The target was an outer membrane protein from Thermaceae.

Target sequence: MKRFSLFALLAAGLTLLTPQLAQNKNVATRIGFVDANALVQAHPDYKKVQEVQAQAKKELSPLEERLKPLDQKVRAGQATAKERQDYEALAKSYQDTLKKWQERQDAVLKPILEEVDQAIAKVAKAQGFAVVMSRQVAAQSGLVVYADDDTDLTQAVIRELKR

Starting binder: MSKIEEAKKEVEEVKKELKEKGKPVFLSLKQDKDGDIIIRFSEPPDPKSPLGYFPNGVRFSKDQKDAALAFHKAVLDKLRRQ

Predicted starting complex, target first:
């Protein structure tokens, strides 16, 4: 199966945006960019995300290690009936544990992302940017080959987050 | 129902559809108190991160509503084609 690519997703979406951005003569349409990872990592509570990820790894890693040999046997058609049953039970336990930790990570990330969004909004409005996108989104689309330093809002947003 | 509220409903419907197919995604569309639109999404987990989640996205000021809605539909169309 082909890997799903953010580039293909973003190219389709950005193609629809480009005519609107280029042809909006009645509004100053400036596009700003941020390093989304740097903003989240600069947030004072980012340590809470790291703690969730560390605890998730502690619970998921043993399950992954037990799953690996069973998965190999099942894929090769060499698993016994008991090994297939063990694989199915363990795979379910892995998925339930993963879902639990994804929900916990989302709960910690939600307030962080809200504060990041507010900081981006303040900076964008103060500097006159109508659209702000992550640099990864822009780079993967091929929309921006060179970014002017005046359009990179990352450091200004980090300063806003630390106020 | 406004076009933004219709878009939020579509987000939840597509998230449910993909979850039932075993392909859960992070996808959100929200409008803040000033009317600005934030669309966030992520690909499936990075193997190097057990949770794999991350907050890529685009923020549109409220006067860019048509651009935001066009972007939102392109995101949904792509996710459904998987």
């Amino acid at each position: 199966m082909k890997r799903f690519s953010l580039f293909a997703l973003l190219a389709a979406g950005l193609t629809l945006l480009t005519p609107q951005l280029a042809q909006n003569k009645n509004v100053a349409t400036r596009i700003g960019f941020v390093d989304a990872n740097a903003l989240v990592q600069a947030h004072p509570d980012y340590k809470k995300v790291q703690e969730v990820q560390a605890q998730a790894k502690k619970e998921l890693s043993p399950l992954e290690e037990r799953l690996k040999p069973l998965d190999q046997k099942v894929r090769a058609g060499q698993a016994t009936a008991k090994e297939r049953q063990d694989y199915e039970a363990l795979a379910k336990s892995y998925q339930d544990t993963l879902k639990k930790w994804q929900e916990r990570q989302d709960a910690v990330l939600k307030p962080i992302l809200e504060e990041v969004d507010q900081a981006i909004a303040k900076v964008a409005k103060a500097q006159g940017f109508a659209v702000v996108m992550s640099r990864q989104v822009a780079a993967q689309s091929g929309l921006v080959v060179y970014a002017d330093d005046d359009t990179d809002l990352t450091q200004a947003v980090i300063r806003e987050l630390k106020r | 129902m406004s076009k933004i509220e219709e878009a939020k409903k579509e987000v939840e419907e597509v998230k449910k559809e993909l979850k039932e197919k075993g392909k859960p995604v992070f996808l959100s569309l929200k409008q803040d108190k000033d009317g600005d639109i934030i669309i966030r999404f992520s690909e499936p987990p990075d193997p190097k991160s057990p949770l794999g989640y991350f907050p890529n996205g685009v923020r549109f000021s409220k006067d860019q509503k048509d651009a935001a809605l066009a972007f939102h539909k392109a995101v949904l169309d792509k996710l459904r084609r998987q």

All structures and outcomes here came from computational prediction, with no experimental confirmation.

The predicted binding verdict on K19G/L51V in the binder was no real change, so the starting design remained the incumbent. Removing K19 from helix 1 relieved a like-charge approach to target K99. Loop residue L51 had lain against target Q53, A56, W101, Q102 and Q105, whereas the shorter valine held only A56, and the pose shifted. Charge relief and lost packing may have cancelled out.

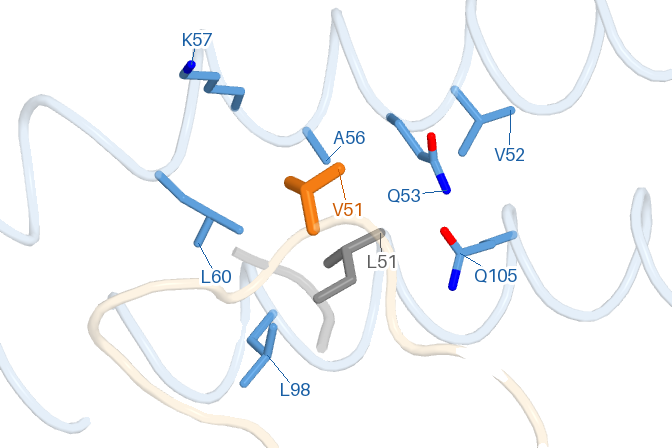
L51V near target Q53, A56 and Q105, with the old side chain gray, the new one orange and target residues blue. The close-ups each come from a single predicted structure, whose polar contacts are dashed; some don't hold up in repeat predictions, and the text doesn't count them.

After D34N/D63I, the binder was expected to have lower affinity than the incumbent. Neutralizing loop residue D34 reduced its salt bridge with target K125 to a glancing contact. The new I63 only grazed target Q20, and its binder neighbors lost interactions with target A130: a hydrogen bond from S61 and packing from Q64. Either mutation could have been responsible.

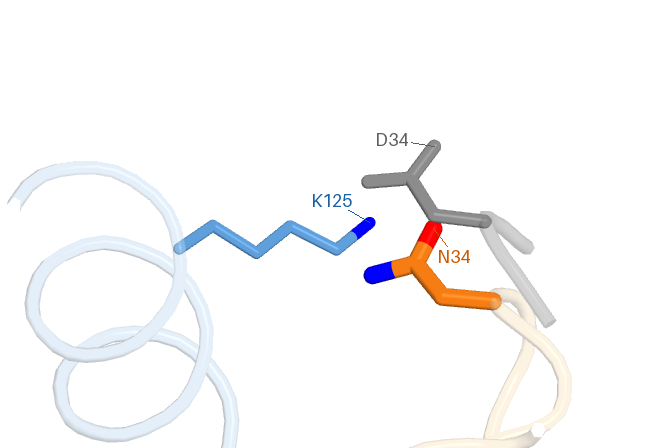
D34N beside target K125.

Following K30E/Y53D, the complex was predicted to be far less stable. The mutant could not be placed reliably, so any explanation rests on the old contacts. Binder K30, in strand 1, had formed a salt bridge with target D117, which a glutamate would tend to repel. Loop residue Y53 had covered target L109, a poor neighbor for a charged aspartate.

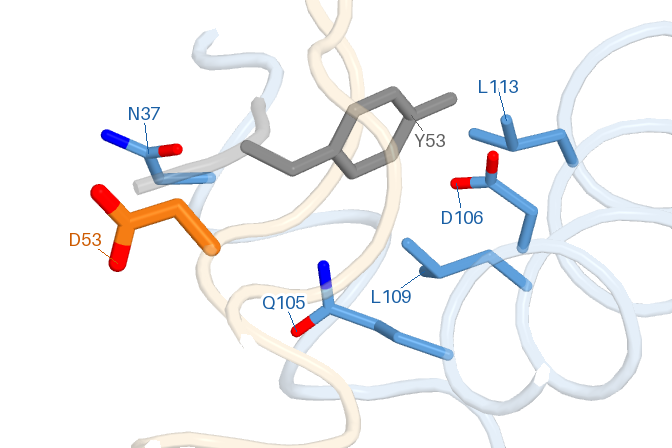
Y53D laid onto the incumbent's pose, near target Q105, D106, L109 and L113.

The binder with F54Y/F60G was expected to bind far less avidly than the incumbent. Loop residue F54 had rested on target V40, but the tyrosine merely brushed target N37. In strand 3, glycine gave up the ring that had covered target V131. The pose shifted, and new hydrogen bonds elsewhere apparently could not replace the lost hydrophobic contacts and the broken salt bridge from binder K30 to target D117.

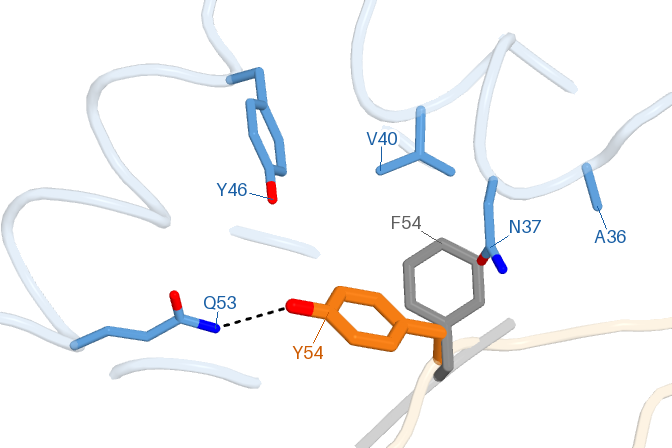
F54Y near target A36, N37 and V40.

The S49I/V58I/D66S mutant bound much worse in the prediction, and the contacts did not explain why. In strand 3, I58 sat against target M133 just as valine had. Binder positions 49, in a loop, and 66, in helix 2, were marginal to the interface both before and after.

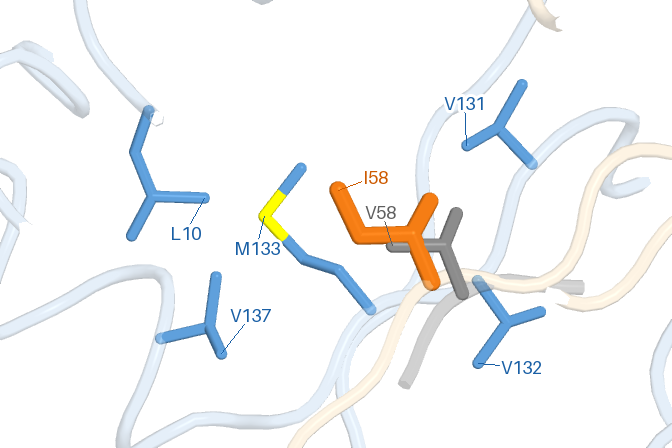
V58I among target V131, V132, M133 and V137.

For Y53F/R59F, the computed verdict was improved binding, and this mutant became the incumbent. Without its hydroxyl, binder F53 kept target L109 and added V40. In strand 3, F59 preserved the backbone hydrogen bond to target V132 and extended its side-chain contact from A121 to A124 and V132. Both sites are nonpolar, which plausibly suited phenylalanine, though neither mutation was tested alone. Binder F26 also settled against target K110 and L113, while binder K30 switched its salt bridge from target D117 to E114.

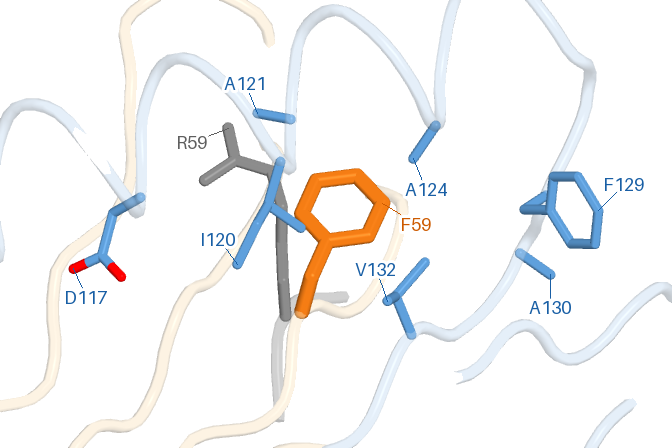
R59F near target I120, A121, A124 and V132.

After L51F/F59R/K78E, the modelled affinity fell far below the incumbent's. Restoring arginine at binder position 59 gave up the packing against target A124 and V132, and E78 in helix 2 lost touch with target L6. The bulkier F51 actually added contact with target A56. The loss fit a preference for phenylalanine at 59, but the other mutations may have contributed.

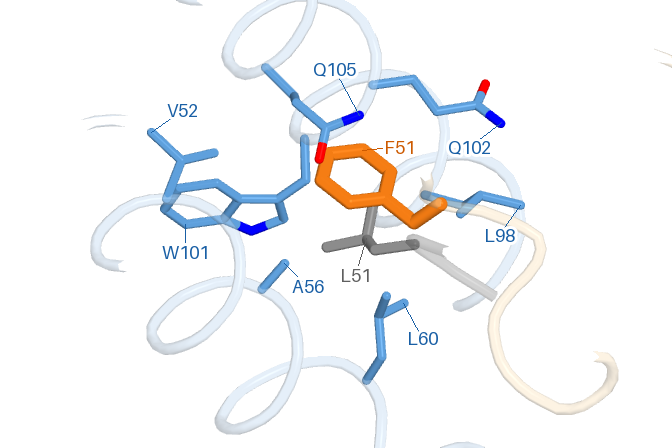
L51F among target A56, L98, W101, Q102 and Q105.

Following P24F/A74G, the complex was predicted to be about equally stable, and the incumbent stayed. Loop residue P24 had hardly reached target Q102, while phenylalanine lay against both Q102 and D106. In helix 2, G74 lost the alanine's contact with target L9. These effects were either small or offsetting.

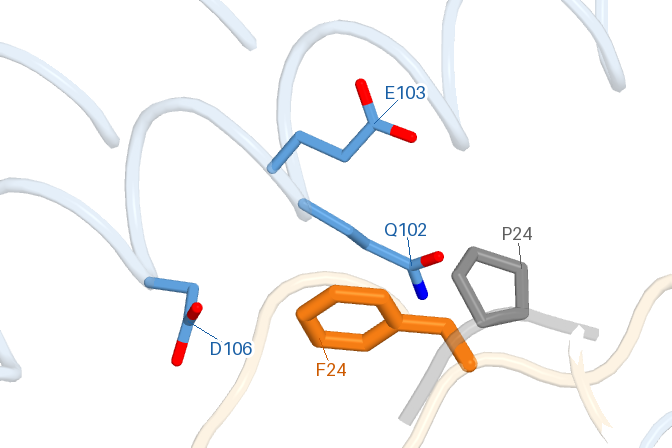
P24F near target Q102, E103 and D106.

The binder with P24F/K78E was expected to bind about as avidly as the incumbent and was not kept. Binder F24 again met target Q102 and D106, and this time E78 stayed against target L6 and also reached L9. Glutamate was thus tolerable here, suggesting that K78E alone had not caused the large drop with L51F/F59R/K78E.

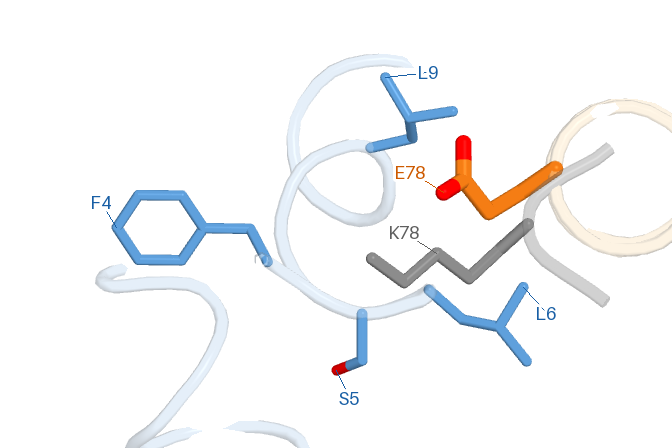
K78E near target F4, L6 and L9.

The P24F/G57V mutant was predicted to bind better and became the incumbent. Binder F24 lay along target Q102, E103 and D106. In strand 3, V57 kept glycine's backbone pairing with target S134, made a further hydrogen bond to that residue, and reached target I120 with its side chain. Valine suits a β-strand and supplies nonpolar surface that glycine lacks. Since P24F had brought no gain with other partners, G57V was the likelier contributor, although it was never isolated.

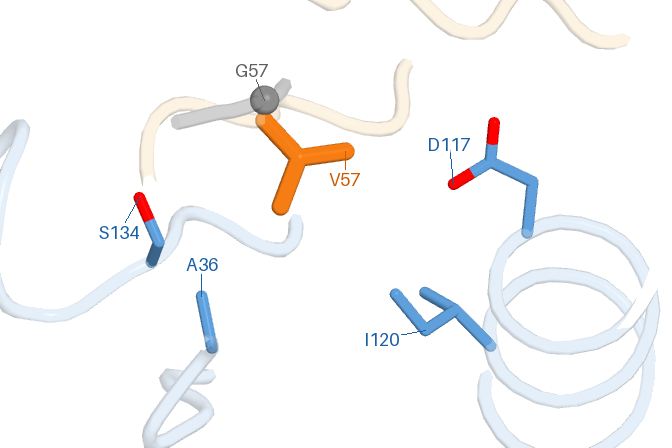
G57V near target I120 and S134.

The predicted verdict on F26D/Q64E was steady binding, and the incumbent stood. Loop residue F26 had touched target D106 and L113, while aspartate only skimmed L113. Binder E64 kept the glutamine's contacts with target L17 and A130, though binder S61 lost a hydrogen bond to A130. The ring at 26 appeared dispensable despite its contacts.

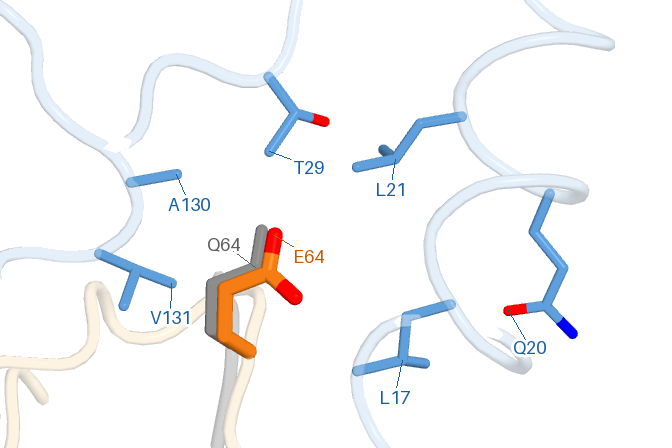
Q64E near target L17, Q20 and A130.

After F24L/F41R/F60M, the binder showed a large predicted loss of affinity, and no trustworthy pose emerged. Three binder rings went at once: F24 from beside target Q102, E103 and D106, F41 in strand 2 from target L6 and V137, and F60 from target V131. Arginine in the hydrophobic site at 41 was a plausible culprit, but both mutants that replaced F60 had now fared much worse.

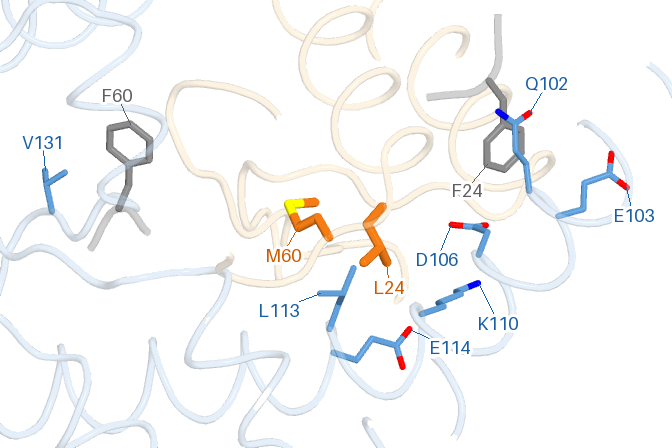
F24L and F60M laid onto the incumbent's pose, with target Q102, E103, D106 and V131.

Following F24Y/P50Q, the modelled complex was about as stable as before, so neither mutation was retained. The tyrosine at binder position 24 gained a hydrogen bond to target D106 but lost E103. Loop residue P50 had leaned on target L98, whereas glutamine made only fleeting contacts. An exposed hydrogen bond often adds little, because water competes for both partners.

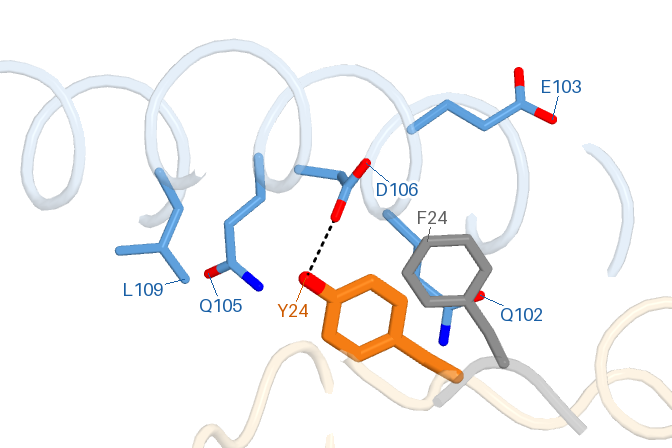
F24Y near target Q102, E103 and D106.

The binder with D36N/P55R/F71N was expected to bind less avidly than the incumbent. Loop residue R55 gained a salt bridge with target D106. However, N36 in strand 2 lost the aspartate's salt bridge with target K125, and binder D32 lost its own. In helix 2, N71 touched target G13 instead of covering L10 as phenylalanine had. The new charge pair seemingly could not make up for these losses.

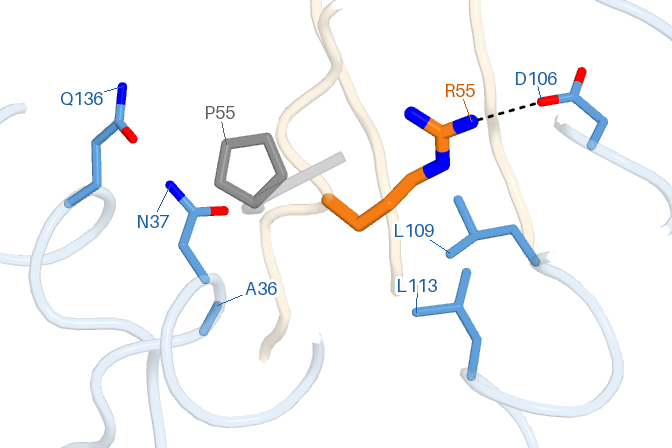
P55R near target A36, N37 and D106.

The A74M/V75I mutant bound about equally well in the prediction, leaving the incumbent in place. Both helix 2 positions had touched target L9, and neither larger side chain kept that contact. Binder A67, F71 and K78 also lost their contacts with target L17, L10 and L9, respectively. This suggested that helix 2 contributed little at the interface.

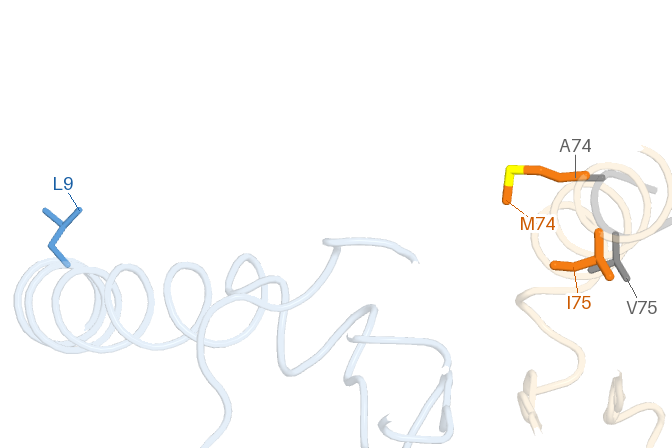
A74M and V75I beside target L9.

For F41W/L51M/A74G, the computed verdict was improved binding, and the mutant became the incumbent. Binder M51 kept the leucine's contacts with target A56, W101 and Q102, added packing against Q105, and formed backbone-mediated hydrogen bonds with Q53 and Q105. A flexible methionine may have fitted this helical surface better. Binder W41 held target V137 but lost L6, G74 let go of target L9, and binder F26 regained target K110. The gain could not be assigned to any one mutation.

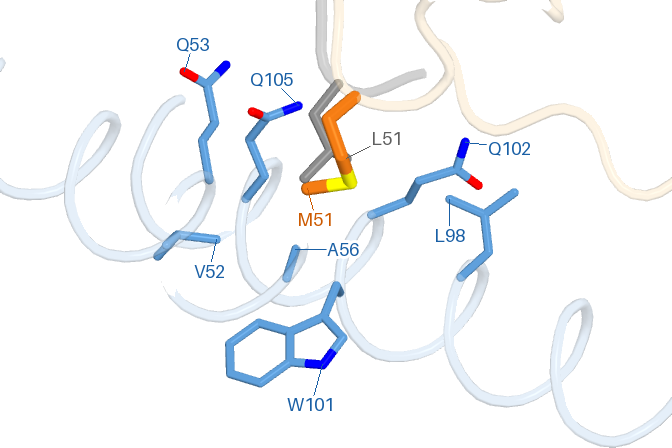
L51M among target Q53, A56, W101, Q102 and Q105.

That mutant was the best overall, carrying P24F/F41W/L51M/Y53F/G57V/R59F/A74G, and was predicted with a confident interface to bind far better than the starting design.

Final binder: MSKIEEAKKEVEEVKKELKEKGKFVFLSLKQDKDGDIIIRWSEPPDPKSPMGFFPNVVFFSKDQKDAALAFHKGVLDKLRRQ

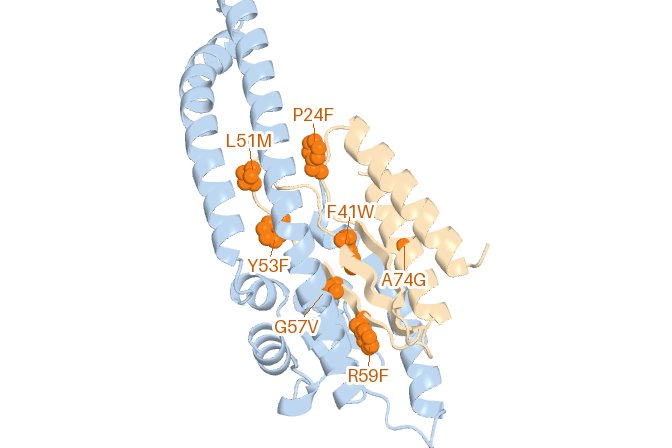
The whole final complex, with the target pale blue, the binder pale orange and side chains that differ from the start as orange spheres.

Taken together, the predictions favored a binder strand that paired through its backbone with target A130, V132 and S134 and carried hydrophobic side chains. These were valine at binder position 57 against target I120, valine at 58 against M133, phenylalanine at 59 against A121 and A124, and phenylalanine at 60 against V131. They also favored nonpolar loop residues against the target's helices, with methionine at 51 near A56 and W101 and phenylalanine at 53 on V40 and L109, plus an aromatic at 41 on target V137.

Around that core, the favored designs kept binder aspartates at 32, 34 and 36 facing target K125, and binder K30 and R40 facing target E114 and D117. Binder positions 24, 26, 74, 75 and 78 looked more forgiving. The changes to avoid, judging from mutants that always combined mutations, were putting charges into hydrophobic sites, removing the ring at 60, reversing the charge at 30 and neutralizing the aspartates beside target K125.